Q: The target is Hypoxic response protein 1, a bacterial protein: MHTIKDVMSRDVQVISPDATIAEAARHMRDGDFGMMPVGENDRMIGSISDRDIAVRAVAEGRGGDTKVRDVMSEGVRWAYEDEPIDRVVAIMGEYQIRRLPIVSRDKRLVGIVALGDIAIRESEPAPAAEALCEISEPA

The starting nanobody, numbered sequentially along its chain, is: QVQLQESGGGLVQAGGSLRLSCVASGRLSSNYLSVWFRQAPGKERKFVAAIADRGTDYAESVKGRFTISRDNAKNTVHLQMNSLKPEDTAVYYCHSLDLPRPKDYWGKGTQVTVSS

Folding the sequences together gives this model.
């Protein structure tokens, strides 16, 4: 069985808790995601989402200068990189997780995964012959 | 063996809506990922949307316009497509990934054509 490290994205954008929510929002806009890990000293310490910004900053009249640490969520759900893919999909489906941070056994952030990553990577298995057959068999 | 059958494709003007359905026959486990892909002529197949239980994911180009849903009692996956654009024109394929025994199944595809 494949593990989640085989399908996760290793290019994880992490934001400092000392960064501003304006910076976080720009990253989410430019990267097409609604959540990013918050990191300090090579470790994930929380996460910040578009909802966090709306509810904890904008709704309270706080401007874009607000620090990520004042808006972020602690206690984020994550998975180890050696977890089986089927378990990770079950967790993401059950808890409606859009992006799940992936950590090494010493809890360093090593990746992030969305259901789309799994769909893409697992739906194109190694045999090139199957892909050619699908292309050559139009509806 | 699982068989997937798409329906609901067709010709629609830009700004319109279509609802695709995919019915699975045969046995899927309780843990499977349902996916819609699309492929325009001469292009690579692209991810559109996925659903596992209550969790969903979407390609950025369709976010806010398309909604994936799944009716487990009827073994049916839906793709509601609103605010359609000519660039949405493609053959749409239903795909199921049965994760405990990684095995994938593909439908035959249904054509969606959006005229402007």
């Amino acid at each position: 069985m494949h593990t989640i490290k085989d399908v996760m994205s290793r290019d994880v954008q992490v934001i400092s808790p000392d960064a501003t929510i304006a910076e976080a929002a720009r990253h989410m806009r430019d990267g097409d995601f609604g959540m990013m890990p918050v990191g300090e000293n090579d470790r994930m310490i929380g996460s910040i989402s578009d909802r966090d910004i709306a509810v904890r900053a904008v709704a309270e009249g706080r401007g874009g200068d607000t620090k990520v640490r004042d808006v972020m969520s602690e206690g984020v759900r994550w998975a180890y990189e050696d977890e089986p893919i089927d378990r990770v999909v079950a967790i993401m489906g059950e808890y409606q997780i859009r992006r799940l941070p992936i950590v090494s056994r010493d809890k360093r952030l090593v990746g992030i995964v969305a259901l789309g990553d799994i769909a893409i990577r697992e739906s194109e298995p190694a045999p090139a012959a199957e892909a050619l057959c699908e292309i050559s068999e139009p509806a | 063996q699982v068989q997937l059958q798409e329906s609901g494709g067709g010709l629609v003007q830009a700004g319109g809506s279509l609802r695709l359905s995919c019915v699975a026959s045969g046995r899927l486990s309780s843990n499977y990922l349902s996916v819609w892909f699309r492929q325009a002529p001469g292009k690579e197949r692209k991810f559109v949307a996925a659903i596992a239980d209550r969790g969903t994911d979407y390609a950025e180009s369709v976010k806010g316009r398309f909604t994936i849903s799944r009716d487990n009692a009827k073994n049916t996956v839906h793709l509601q497509m609103n605010s359609l654009k000519p660039e949405d024109t493609a053959v749409y394929y239903c795909h199921s990934l049965d994760l405990p025994r990684p095995k994938d199944y593909w439908g035959k595809g249904t054509q969606v054509t959006v005229s402007s």

A: Every structure and binding effect here comes from computation rather than experiment.

Q: In the starting template, CDR1's N31 hydrogen-bonds to the backbone of target D86. CDR2's D57 rests on target L115 and bonds to the G116 backbone. How do N31G and D57L change binding?

A: They sharply erode predicted binding, leaving no reliable pose. Neither glycine nor leucine can make those side-chain hydrogen bonds, so either loss could be responsible.

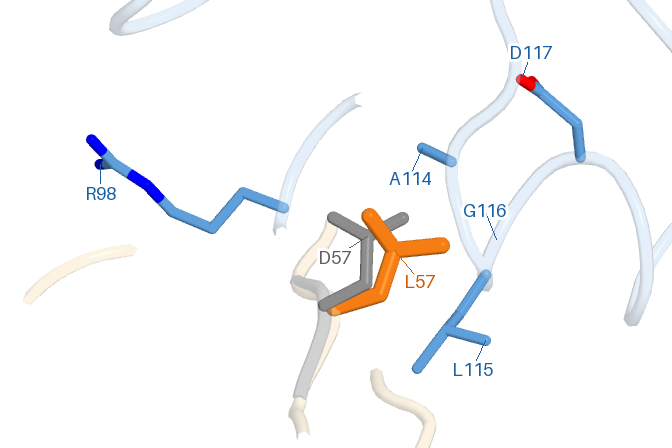
D57L overlaid on the template's pose near target L115 and G116, with the old side chain gray, the new orange and target residues blue. These views use one predicted model apiece and draw its polar contacts as dashes; the discussion ignores those that don't recur across predictions.

Q: D53 in CDR2 lies against target G93, while P100 in CDR3 grazes target M1 and D86. Do D53Y and P100I affect binding?

A: They seem to: modelled binding weakens greatly, with no dependable pose. Tyrosine may crowd the target, or losing proline may loosen CDR3.

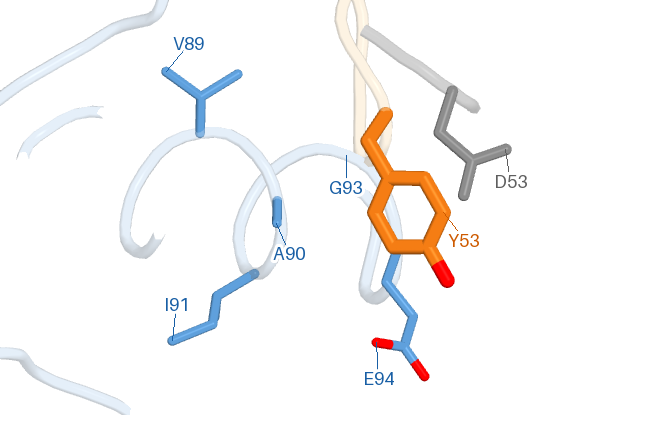
D53Y overlaid on the template's pose near target G93 and E94.

Q: In CDR3, L97 contacts target E122, and D104 brushes target E122 and S123. Do L97I and D104T tend to improve or spoil binding?

A: They tend to improve predicted binding, and both enter the template. I97 keeps the E122 contact and T104 stays peripheral. The pose shifts, costing N31 and R54 a hydrogen bond each. Removing negative charge near target E122 may help, though neither edit is isolated.

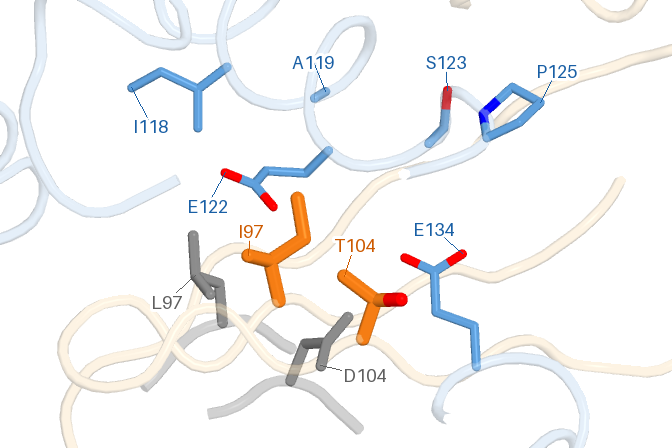
L97I and D104T near target E122 and S123.

Q: N31 now only skims target D86, CDR1's L33 meets target L115, I118 and A119, and D53 has no stable contact. What is the impact of N31L, L33I and D53N?

A: Strongly negative, by prediction. The pose shifts, L31 leans on target D86, and both I33 and framework F37 lose target A119. A greasy leucine may suit that acidic spot poorly.

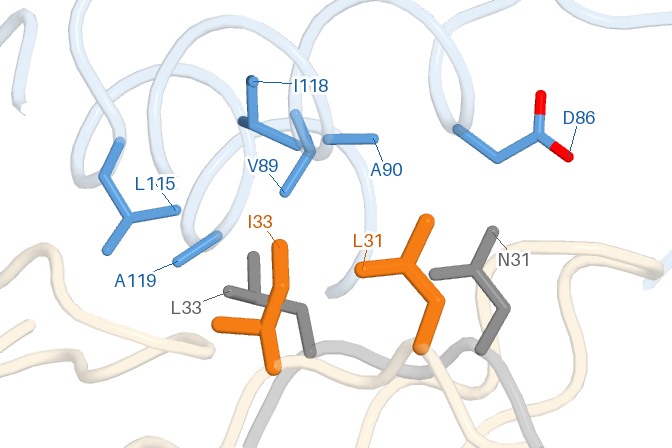
L33I and N31L near target D86, L115 and I118.

Q: CDR2's A52 lightly touches target V89 and L115, and D57 still holds target L115 and G116. Are A52L and D57N likely to hurt?

A: Yes, predicted binding falls steeply and no credible pose emerges. Leucine may be too bulky, or neutral asparagine may accept the backbone hydrogen bond less well than aspartate.

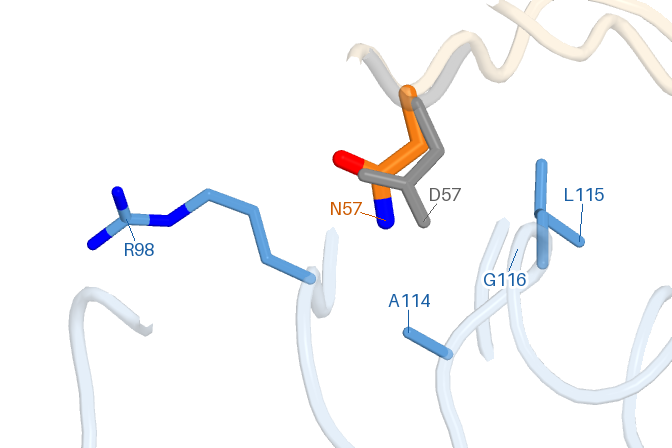
D57N overlaid on the template's pose near target L115 and G116.

Q: CDR2's R54 lies on target G93 and E94, and CDR3's L99 on target D86 and V89. Can R54N and L99Y be regarded as beneficial?

A: No, they are predicted to be very detrimental. In a shifted pose, N54 meets target M92 and Q96 and bonds to the target's I97 backbone. Y99 adds target I85 and a hydrogen bond to E122. These gains may not repay losing arginine's positive charge beside target E94.

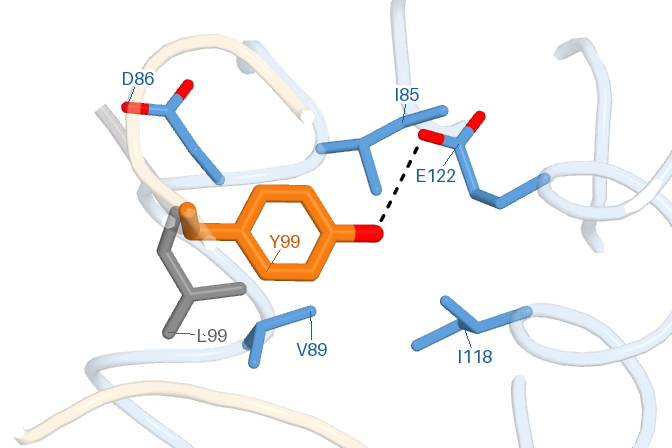
L99Y near target I85, D86, V89 and E122.

Q: CDR2's A50 grazes target L115, D53 has no lasting partner, and CDR3's P102 brushes target M1, H2 and E122. How do A50V, D53N and P102Y change binding?

A: They boost predicted binding, and all three join the template. V50 covers target L115 and A119, while Y102 lies against and hydrogen-bonds to target H2 and E122. N53 stays unengaged. N31 and R54 gain backbone partners at target D86 and G93, though L33 loses L115 and A119. Valine's nonpolar bulk and tyrosine's ring and hydroxyl plausibly both contribute.

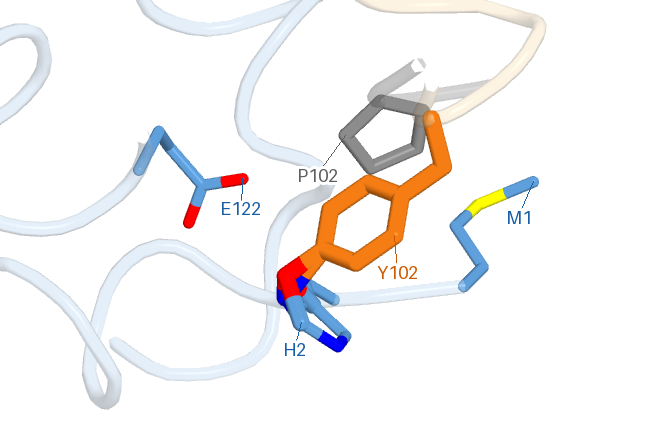
P102Y near target M1, H2 and E122.

Q: CDR3's H95 sits against target S123, and Y102 holds target H2 and E122. Do H95I and Y102Q affect binding?

A: They seem to: computed binding weakens drastically, without a trustworthy pose. Isoleucine may suit the polar serine poorly, and glutamine lacks tyrosine's broad ring.

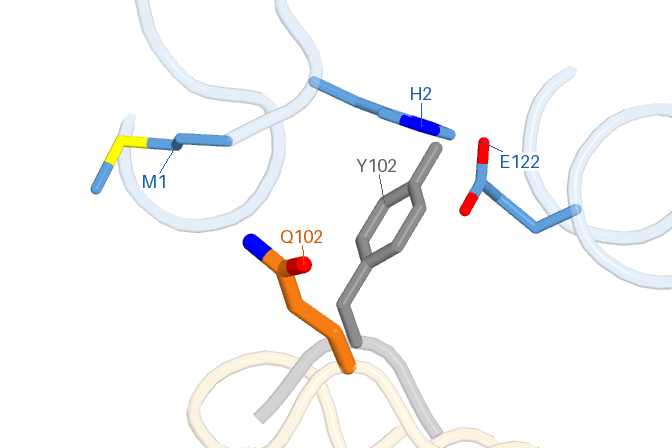
Y102Q overlaid on the template's pose near target H2 and E122.

Q: CDR2's G55 skims target L115, and Y102 bonds to target H2 and E122. Do G55Y and Y102T tend to improve or spoil binding?

A: They spoil predicted binding badly. Y55 spreads over target M92, G93, I97, R98 and L115, bonding to the I97 and R98 backbones. However, R54 loses target G93, and T102, probably too short, makes no lasting contact.

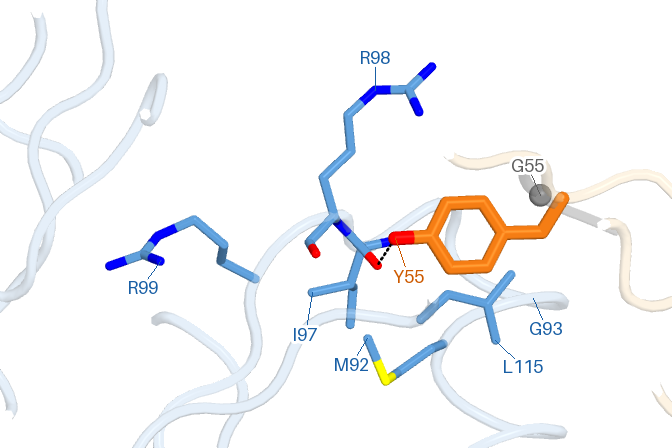
G55Y near target M92, G93, I97, R98 and L115.

Q: V50 covers target L115 and A119, with G55 just reaching L115. What is the impact of V50M and G55F?

A: Negative, the prediction suggests. M50 keeps valine's partners, and F55 meets target G93, Q96, I97, R98 and L115. The pose shifts, with L33 losing target I118 and framework F47 losing G116 and A119. The added bulk may lever the binder off that helix.

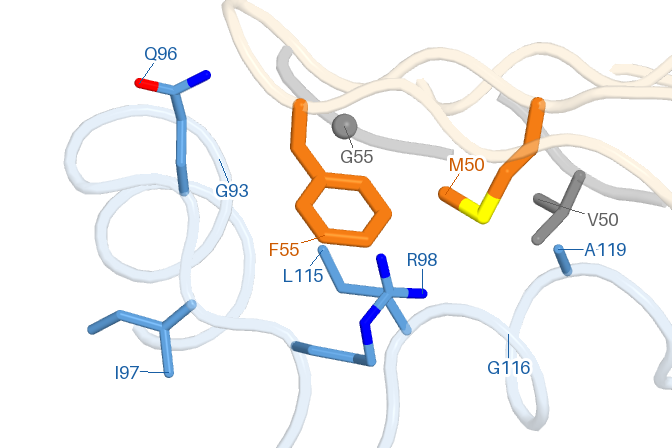
G55F and V50M near target Q96, R98, L115 and A119.

Q: CDR2's T56 brushes target L115, while D57 contacts L115 and G116 and bonds to the latter's backbone. Are T56V and D57A likely to hurt?

A: Yes, severely in the prediction, and no convincing pose forms. Every design replacing D57 fares this way, suggesting its carboxylate is an anchor, although another edit always accompanies it.

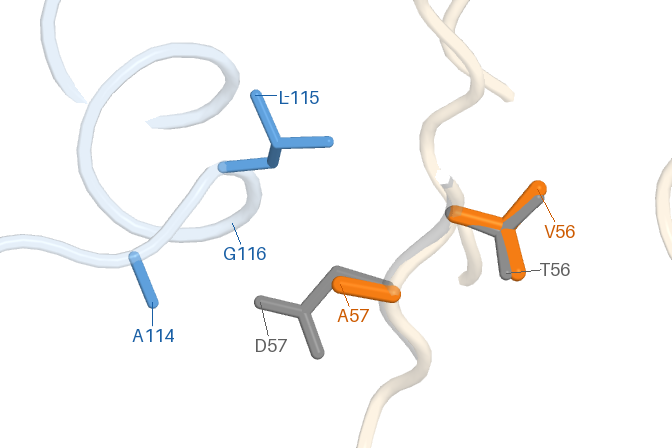
D57A and T56V overlaid on the template's pose near target A114, L115 and G116.

Q: N31 bonds to the backbone of target D86. R54 bonds to that of target G93 and touches E94. Can N31K and R54T be regarded as beneficial?

A: No, they are highly detrimental to modelled binding. K31 finds no stable partner, while T54 keeps target G93 but loses E94. Losing either asparagine's hydrogen bond or arginine's reach and charge could explain it.

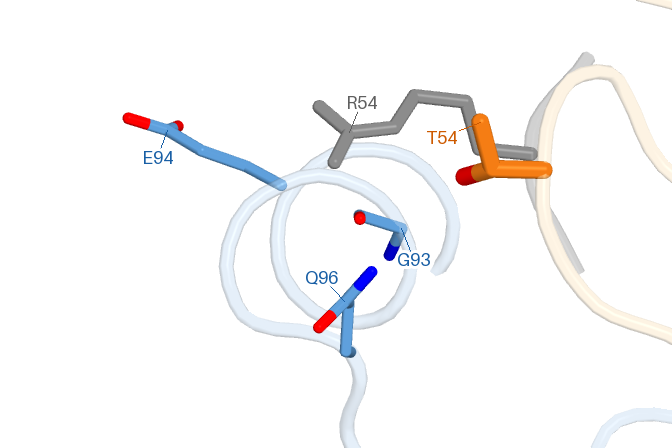
R54T near target G93, E94 and Q96.

Q: G55 grazes target L115, and T104 grazes target E122. How do G55E and T104I change binding?

A: They erode predicted binding. I104 stays peripheral. E55 reaches target Q96, I97, R98 and L115, but R54 lets go of G93 and E94. Each side chain tried at binder position 55 adds contacts while others vanish, so glycine may let this loop seat best.

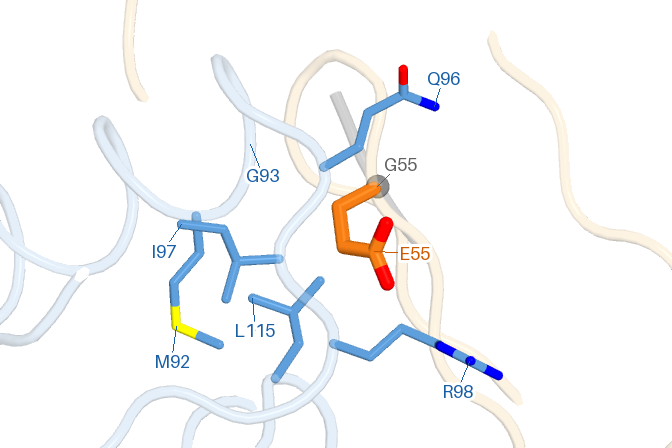
G55E near target Q96, I97, R98 and L115.

Q: The binder's I97 meets target A119 and E122, Y102 holds target H2 and E122, and CDR3's K103 has no steady partner. Do I97L, Y102P and K103E affect binding?

A: They seem to: predicted binding weakens. L97 keeps only target E122, and neither P102 nor E103 engages. Losing tyrosine's hydrogen bonds is a likely cause, though not an isolated one.

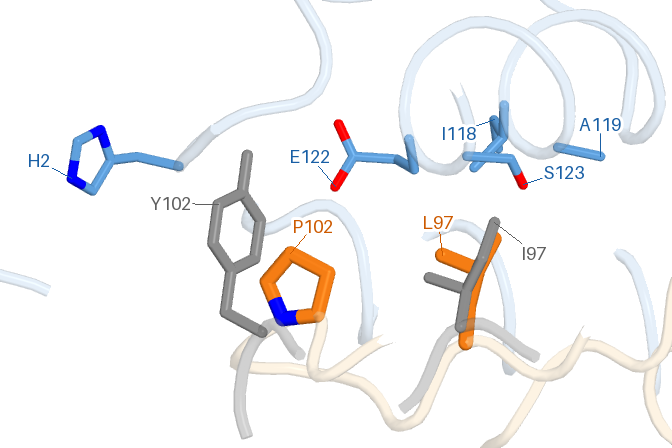
I97L and Y102P near target H2, A119 and E122.

Q: L33 contacts target I118, A52 contacts target L115, and Y102 holds target H2 and E122. Do L33Y, A52G and Y102F tend to improve or spoil binding?

A: They greatly spoil predicted binding, and the nanobody docks differently. Y33 bonds to target D86 and E122, G52 loses contact, and F102 moves to target R98 and L115. The rearrangement prevents blaming the missing hydroxyl alone.

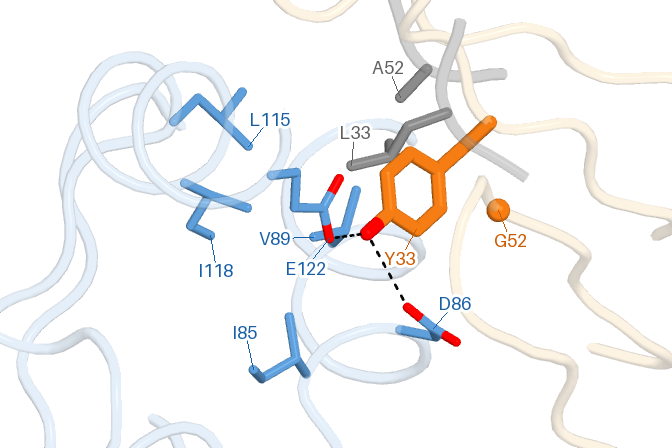
L33Y and A52G near target D86, V89, L115 and E122.

Q: Which design is best overall?

A: The template carrying A50V, D53N, L97I, P102Y and D104T. Its predicted binding is far better than the start's, with moderate confidence in the interface: QVQLQESGGGLVQAGGSLRLSCVASGRLSSNYLSVWFRQAPGKERKFVAVIANRGTDYAESVKGRFTISRDNAKNTVHLQMNSLKPEDTAVYYCHSIDLPRYKTYWGKGTQVTVSS

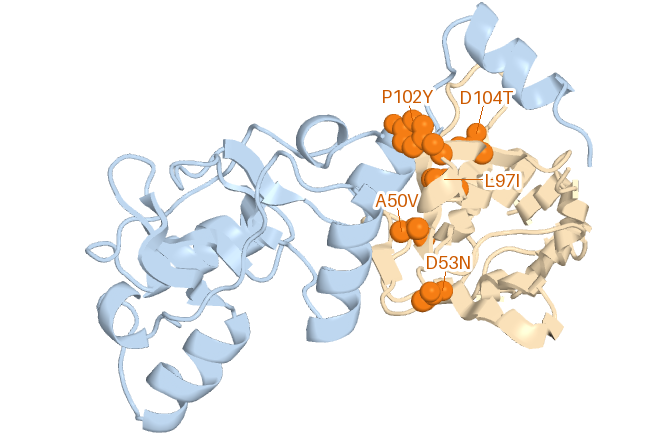
The final complex, with the target pale blue, the binder pale orange and changed side chains as orange spheres.

Q: What does this target want from a binder?

A: The predictions favor nonpolar cover over the target's L115–I120 helical stretch, supplied by binder L33, V35, F47, V50, A52 and I97. Binder F37, H95 and W106 meet target S123, and L99 rests on target D86 and V89.

Around these, they favor polar anchors: binder D57 at the target's G116 backbone, N31 at its D86 backbone, R54 at its G93 and E94, and Y102 at its H2 and E122.

They disfavor replacing those anchors, enlarging binder G55, A52 or L33, and adding contacts at the expense of existing ones. Because edits always come in groups, each single-position preference remains an inference.